# Mutating a minibinder against a SnoaL-like domain

The target was a SnoaL-like domain-containing protein from Leotiomycetes.

Target sequence: MASQEAKQFVSKAWDALWTSDLSTISEFYDESAEMSAFSPPKQTTWKGIDEIKAHCLSLRPVISSKSFTITNLDLVAGDANALYATWEAVWEVKIPGQEAVMEQRGILHCVRKNGKLCVWTMYEDPTPFVAMAMAGQMPSELPK

Starting binder: MDLIEAYESLIESAERQIEAVEEKARRTGDPGFKEIARKHVRGLRKFIRLVRSLIREEERRQA

Computed backbone of the complex, before any changes:
């Protein structure tokens, strides 16, 4: 029950990032939430819901989420408000001349307070981007 | 599978990718390709270090 609720919450919180007007983002993310992406070699943190929204909008011309699935999940000390998980995602890269569908795996760390995310940290496996870049199909880095 | 096994799978995949990139760089001999390959290998190694640190943290939580 607790793990299933946490998994459903995370999936809905992900979907909220990809809505066209970000209309539901404040239902899942606290006003002062910190979002981080570790996409080696880059590490970026967005502090507060306004920075998170701006980051989400900046991605729209270059990438979209086709699917996002939590594959494994552990609660920290059985607490549904603190978790680590692995995920699988399918991305659509929309850069003109370099359009592609890409599968990626990674890790997610989440912390909730008062029913909303205060921490959302993604560790993104760079392997598929490296494979495509070495084959000459993509830029060596995604735009920020 | 459990979380640590999933993390180990990510490391193994990244290690295989490093081997593939380094082999291709040796075979082509192109200095430009070698430089791009070095950048990608550095990123893959950083990812592996991050995941290893998460494994250690998870092992402490499970102990």
């Amino acid at each position: 029950m607790a793990s299933q609720e946490a998994k459903q919450f995370v999936s809905k919180a992900w979907d909220a990032l990809w809505t066209s007007d970000l209309s539901t983002i404040s239902e899942f993310y606290d006003e002062s939430a910190e979002m981080s992406a570790f996409s080696p070699p880059k590490q970026t943190t967005w502090k507060g819901i306004d920075e998170i929204k701006a980051h989400c909008l900046s991605l729209r011309p270059v990438i979209s989420s086709k699917s996002f699935t939590i594959t494994n999940l552990d609660l920290v000390a059985g607490d549904a408000n603190a978790l680590y998980a692995t995920w699988e995602a399918v991305w659509e890269v929309k850069i003109p001349g370099q359009e592609a569908v890409m599968e990626q795996r990674g890790i997610l760390h989440c912390v909730r307070k008062n029913g909303k995310l205060c921490v959302w940290t993604m560790y993104e496996d760079p392997t598929p981007f490296v494979a495509m870049a070495m084959a000459g199909q993509m830029p060596s880095e995604l735009p920020k | 599978m459990d979380l640590i096994e999933a993390y180990e799978s990510l490391i193994e995949s990244a290690e295989r990718q490093i081997e593939a990139v380094e082999e291709k760089a040796r075979r082509t001999g192109d200095p430009g390709f070698k430089e791009i390959a070095r950048k990608h290998v550095r990123g893959l190694r950083k990812f592996i270090r991050l995941v290893r640190s998460l494994i250690r943290e998870e092992e402490r939580r499970q102990a």

Every structure and binding outcome here is a computed prediction, not a measurement.

## 1. L10Y/Q17E/A37D

With L10Y/Q17E/A37D in place, the binder was predicted to fall far below the starting design, our first reference. Binder L10 had rested against target R105, I107 and D125, Q17 against target T127, and A37 had grazed target M134. The variant could not be placed reliably on the target. Crowding by the tyrosine and the added negative charge were both plausible causes.

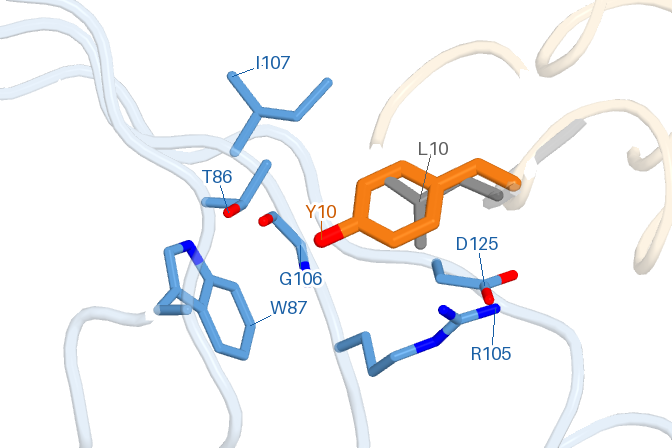
L10Y overlaid on the earlier pose near target R105, I107 and D125, with the old side chain gray, the new one orange and target residues blue. Dashes in these pictures mark polar contacts in a single prediction; only those that persist from model to model count as bonds in the text.

## 2. A20Y/I36Y/H40F

Our calculations indicated that A20Y/I36Y/H40F strongly favored complex formation. On the binder's first helix, A20 had made no lasting contact, whereas Y20 reached target V130 and M134. On its second helix, I36 had only brushed target M134, while Y36 lay against M134, M138 and P139. Binder H40 had met target V130, M134 and S140, and F40 now met P41, V130 and A133.

The aromatic rings probably covered this nonpolar patch more fully, though the comparison could not divide the credit. The binder also shifted, bringing its L3 and A6 onto target I107. This variant became the reference.

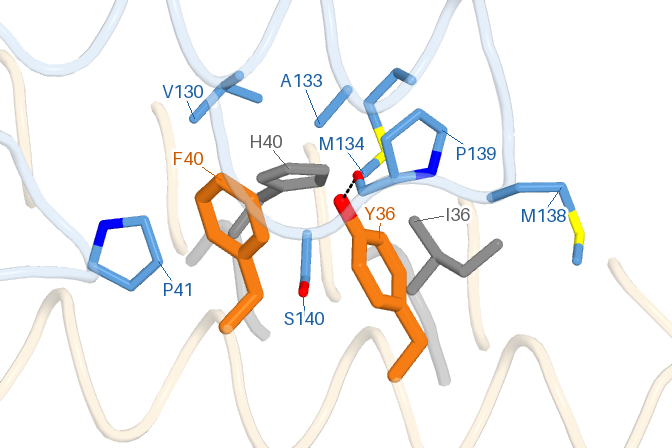
H40F and I36Y with target P41, V130, A133, M134, M138 and P139.

## 3. S9I/F40K/L50Y

The S9I/F40K/L50Y mutations sharply reduced predicted affinity. Binder S9 had hydrogen-bonded to target R105, F40 had sat among target P41, V130 and A133, and L50 had touched target F38 and Y123. No dependable pose emerged. Isoleucine lacks serine's hydroxyl, and lysine would bring a charge into nonpolar surroundings, so either could have contributed.

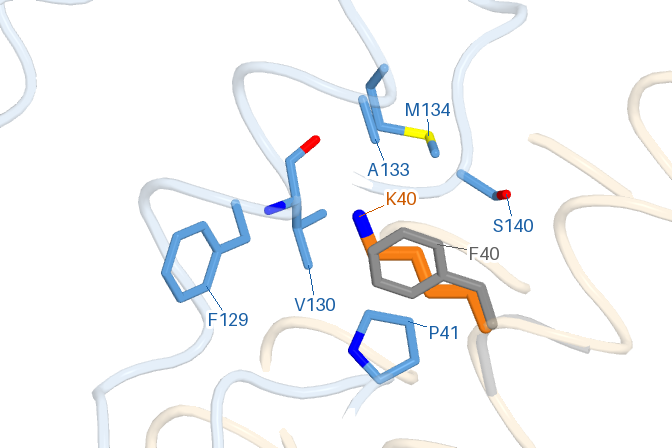
F40K overlaid on the earlier pose near target P41, V130 and A133.

## 4. D2K/F47Y

With D2K/F47Y, the binder outperformed the reference in the predictions. On the binder's second helix, Y47 kept the phenylalanine's contacts with target F38 and P40 and added a hydrogen bond to the backbone of target E124. Binder K2 just grazed target N72, where D2 had had no regular partner. Gaining a polar bond while keeping the ring seemed the likelier explanation, although neither mutation was tested alone. Both were carried into the new reference.

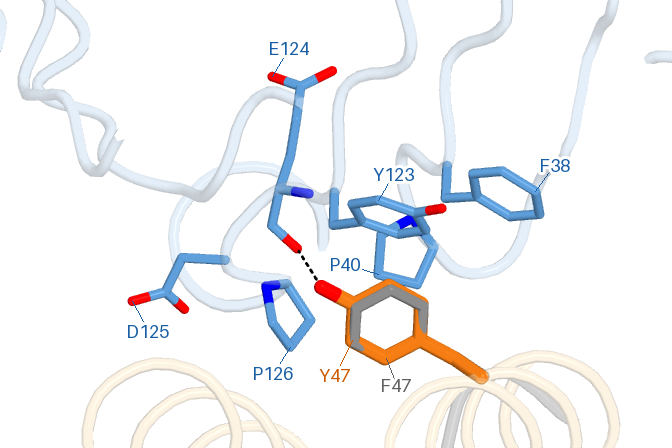
F47Y with target F38, P40 and E124.

## 5. Q17L/K39I

Calculations indicated that Q17L/K39I disfavored complex formation. Binder L17 still touched target P126, T127 and V130 but could not make glutamine's hydrogen bond to T127. Binder I39, like the lysine, lay against target L142. Elsewhere, binder F40 and L50 gained contacts while Y20 and K24 came away from target M134. The missing bond and the rearranged packing may both have mattered, and the reference was kept.

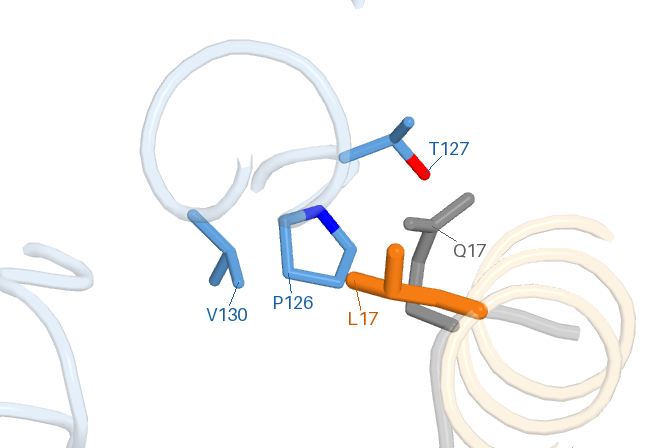
Q17L with target P126, T127 and V130.

## 6. E15Q/G32E

The E15Q/G32E pair was roughly neutral for predicted affinity. Neither binder position engaged the target consistently before or after, which probably explained why the charge changes mattered so little. They were not kept.

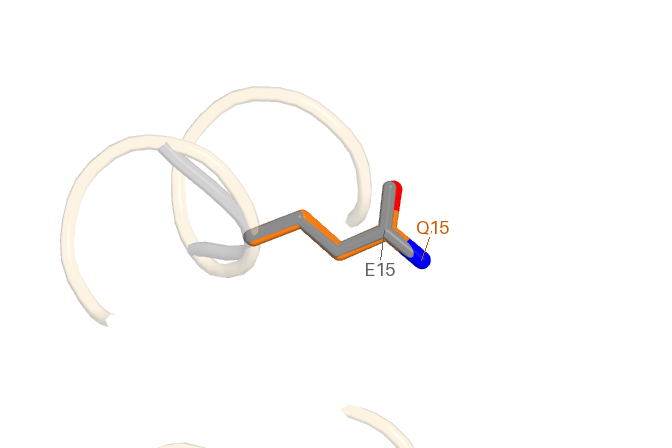
E15Q, with no target residue close enough to draw.

## 7. S13V/A14R/L54E

Carrying S13V/A14R/L54E, the binder was predicted to underperform the reference badly. Binder S13 had hydrogen-bonded to target D125 and T127, A14 had skimmed target P126, and L54 had leaned on target Y123. The model gave no trustworthy arrangement. Possible causes included the lost hydroxyl, the bulk of arginine and a charge replacing a nonpolar contact.

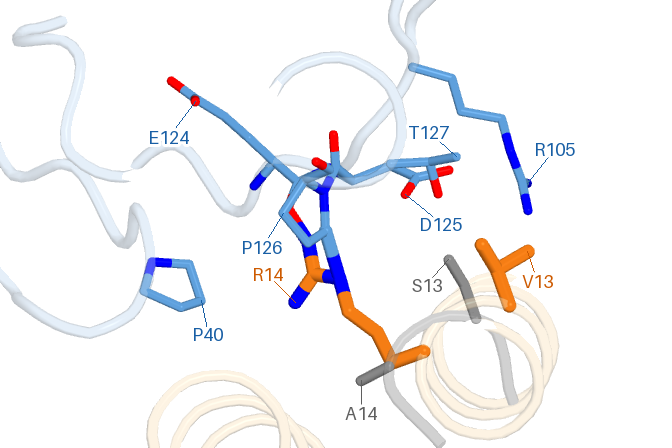
S13V and A14R with target D125, P126 and T127.

## 8. L3M/L50F

Our calculations indicated that L3M/L50F strongly disfavored the complex. Binder position 3 traded target Y84 and I107 for D74 and A85, while position 50 kept target Y123 but lost F38. Both replacements were still hydrophobic, suggesting that leucine's shape mattered at one or both sites on the target's strands.

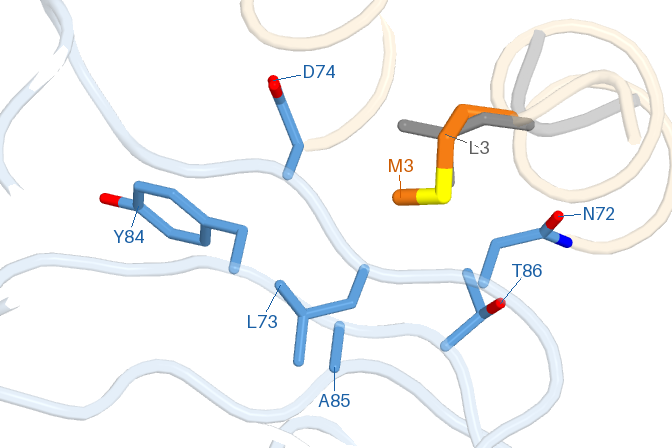
L3M near target D74, Y84 and A85, with the old binder overlaid on the new pose.

## 9. S13E/L54I

The S13E/L54I mutations greatly lowered modeled affinity. Binder E13 kept a hydrogen bond to target T127 but lost the one to D125, an acid likely to repel glutamate. Binder I54 retained target Y123 and added Y84. Along the binder's first helix, L3 and A6 left target I107 and S9 lost its backbone hydrogen bond with target R105, so the longer residue at 13 may have displaced the helix.

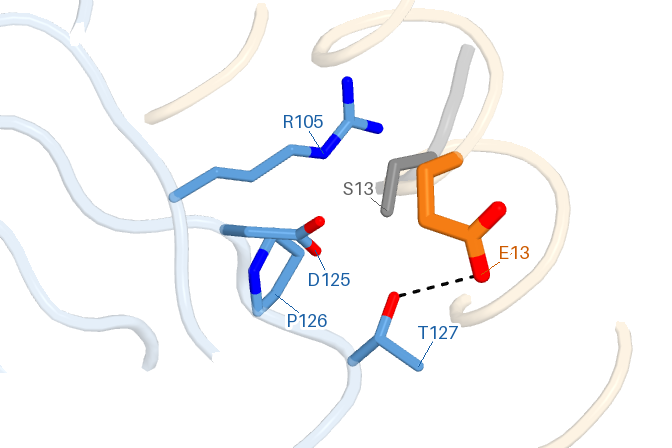
S13E with target R105, D125, P126 and T127.

## 10. F33M/L54Y

With F33M/L54Y in place, the binder trailed far behind the reference in the predictions. Binder F33 had rested on target M134, but M33 found no stable partner. Binder Y54 touched target Y123 as the leucine had. The lost aromatic contact was the visible suspect, though a poor tyrosine fit could not be excluded.

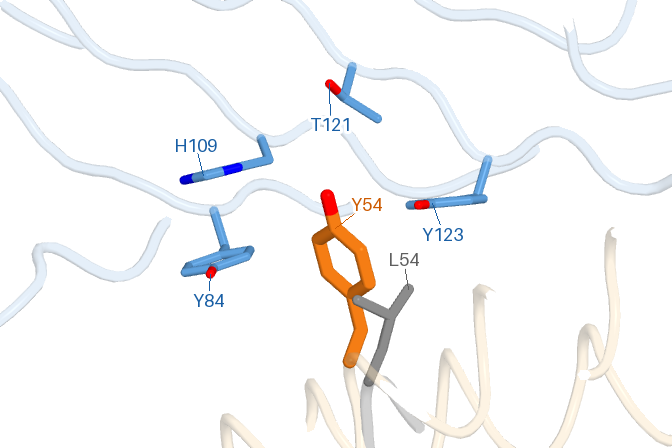
L54Y with target Y84, H109, T121 and Y123.

## 11. L10P/F33E

The calculations weighed heavily against complex formation for L10P/F33E. Binder L10 had nestled against target I107, Y123 and D125, and F33 against target M134. The variant's position was too uncertain to read contacts from. Proline probably disrupted the first helix, and glutamate would be a poor partner for methionine.

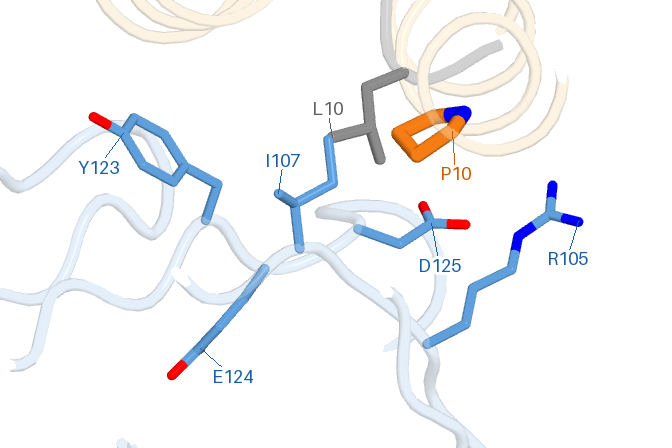
L10P with target I107, Y123 and D125.

## 12. S13I/R61L

The S13I/R61L mutations cut predicted affinity steeply. Binder I13 touched target D125 and P126 without serine's hydrogen bonds, and nearby binder S9 lost its bonds to target R105. Binder R61 had lain against target V76 and Y84, contacts the shorter leucine did not maintain. These losses apparently outweighed any relief from binder R16 no longer sitting near the like charge of target R105.

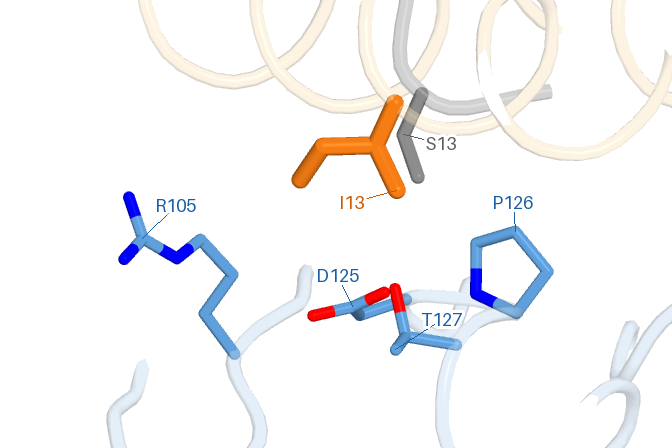
S13I with target R105, D125, P126 and T127.

## 13. A14L/K24G/Y47W

With A14L/K24G/Y47W, the binder was computed to perform far worse than the reference. Binder A14 had lightly touched target P126, K24 had met target M134, and Y47 had bonded to the target's E124 backbone. No reliable complex was obtained. The larger residues may have crowded the interface, while glycine removed a contacting side chain and could have loosened the helix.

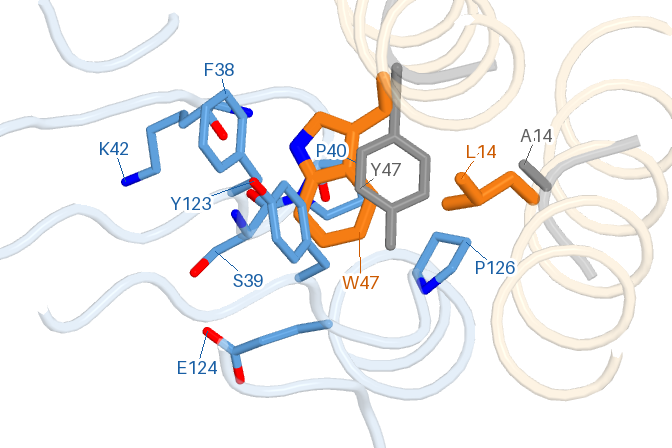
Y47W and A14L overlaid on the earlier pose near target F38, P40, E124 and P126.

## 14. Y20D/Y36I/Y47F

Our calculations indicated that Y20D/Y36I/Y47F strongly disfavored binding. In the reference, binder Y20 covered target V130 and M134, Y36 now lay against target S140 and L142, and Y47 bonded to target E124. The variant had no convincing pose, plausibly because it gave up two rings and a hydrogen bond while putting an acid beside a nonpolar patch.

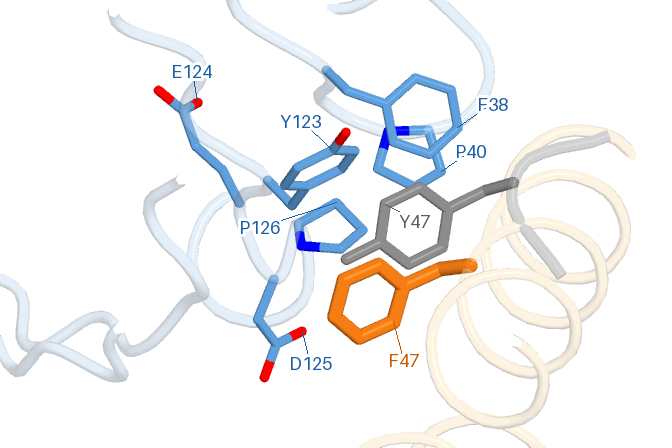
Y47F with target F38, P40 and E124.

## 15. F40I/L44G/Y47K

The F40I/L44G/Y47K mutations severely reduced expected affinity. These residues lined one face of the binder's second helix, with F40 on target P41, V130 and A133, L44 on target P126, and Y47 on target F38 and P40. The model could not settle on a placement, probably because so much of that hydrophobic face was removed.

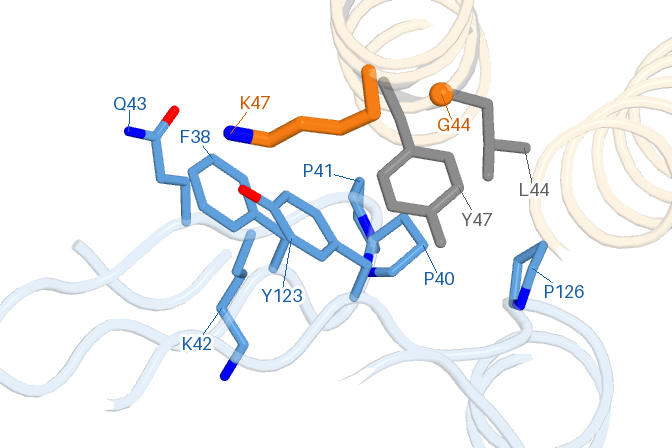
Y47K and L44G overlaid on the earlier pose near target F38, P40 and P126.

## 16. E15Q/G32E/V41I

With E15Q/G32E/V41I in place, the binder roughly matched the reference in the predictions. This added V41I, on the binder's second helix, to the pair from variant 6. None of the three positions held a target contact before or after, so the extra methyl group seemed tolerated but unhelpful. The reference stayed.

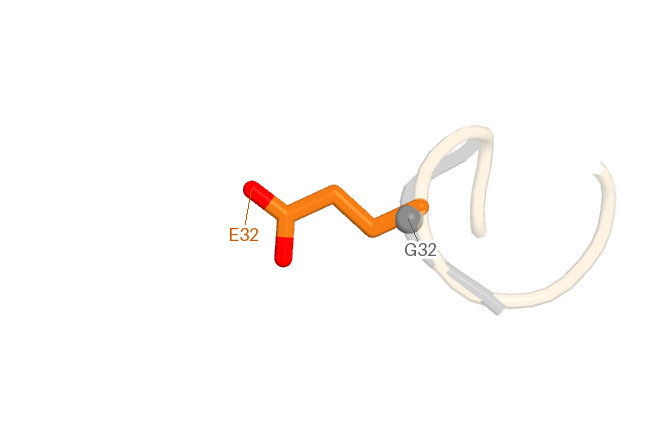
G32E, with no target residue near enough to show.

## 17. A6T/S9N

Calculations indicated that A6T/S9N made complex formation much less favorable. Binder T6 kept alanine's contact with target I107 and added T86, but N9 only brushed target R105, to which serine had hydrogen-bonded. Binder L10 also lost target Y123, and Q17 lost target P126. Asparagine may have lacked the geometry for serine's bonds, or threonine may have nudged the helix away.

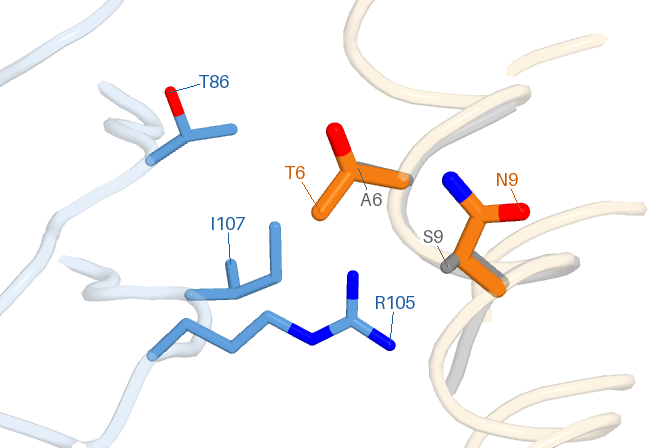
A6T and S9N with target T86, R105 and I107.

## 18. L44F/R61Q

The L44F/R61Q pair greatly weakened predicted affinity. Binder F44 reached target P40, P41 and V130 in addition to leucine's partner, P126. However, binder Q61 lost arginine's contacts with target V76 and Y84, F40 left target A133, and S9 lost its backbone bond with target R105. Extra contacts at one site apparently did not repay the losses elsewhere.

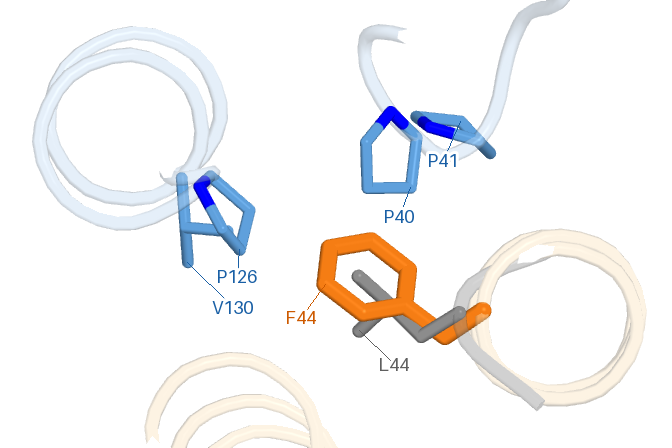
L44F with target P40, P41, P126 and V130.

## 19. K2D/Y36I/Y47F

With K2D/Y36I/Y47F, the binder was predicted to fall far short of the reference. Binder K2 had grazed target N72, Y36 had met target S140 and L142, and Y47 had bonded to target E124. The variant could not be positioned with confidence. It differed from variant 2, which did find a pose, only by Y36I, suggesting that Y36 was important in this background.

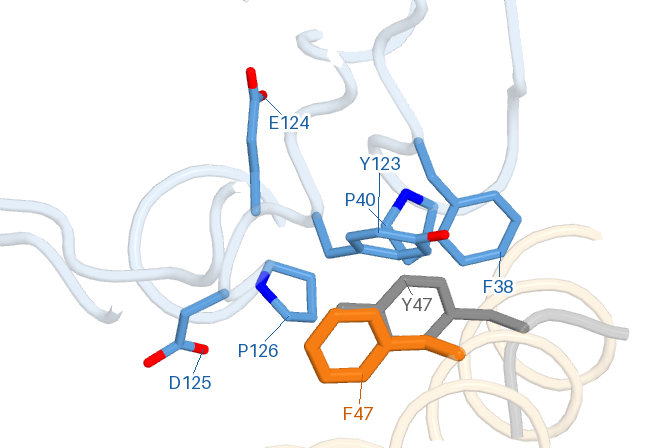
Y47F with target F38, P40, Y123 and E124.

## The best design

Variant 4 was the best overall, carrying D2K/A20Y/I36Y/H40F/F47Y. It was predicted to bind far better than the start, with a confidently modeled interface.

Final binder: MKLIEAYESLIESAERQIEYVEEKARRTGDPGFKEYARKFVRGLRKYIRLVRSLIREEERRQA

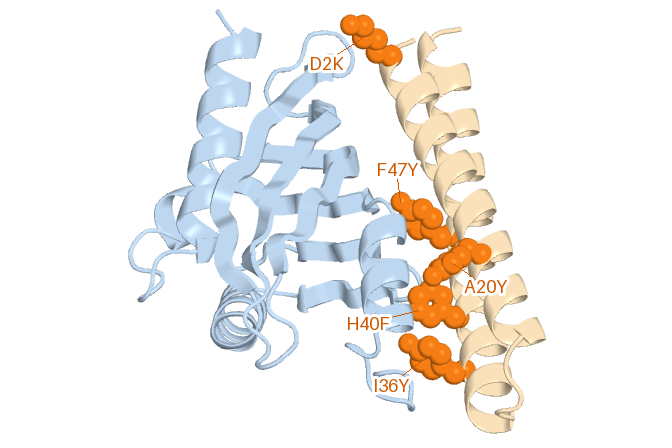
The final complex, with the target pale blue, the binder pale orange and side chains that differ from the start as orange spheres.

## What this target wants

The predictions favored aromatic side chains on and around the target's nonpolar V130, A133 and M134 patch, supplied by binder Y20, F33 and F40, with Y36 on the neighboring loop. At binder position 47 they favored tyrosine, which combined ring contacts on target F38 and P40 with a hydrogen bond to the E124 backbone.

On the binder's first helix, they favored keeping polar partners: S9 for target R105, S13 for target D125 and T127, and Q17 for target T127. Binder leucines 3, 10, 44, 50 and 54, along with A6 and Y7, covered target F38, Y84, I107, Y123 and P126, while the long binder R61 reached target V76 and Y84.

Since mutations came in groups, most single-position lessons remain inferences. Still, the predictions argued against enlarging binder serines 9 and 13, reshaping those leucines, shortening R61, putting charges on the hydrophobic face, or introducing proline or glycine into the helices. The changes tried at binder positions 15, 32 and 41, away from the interface, made little predicted difference.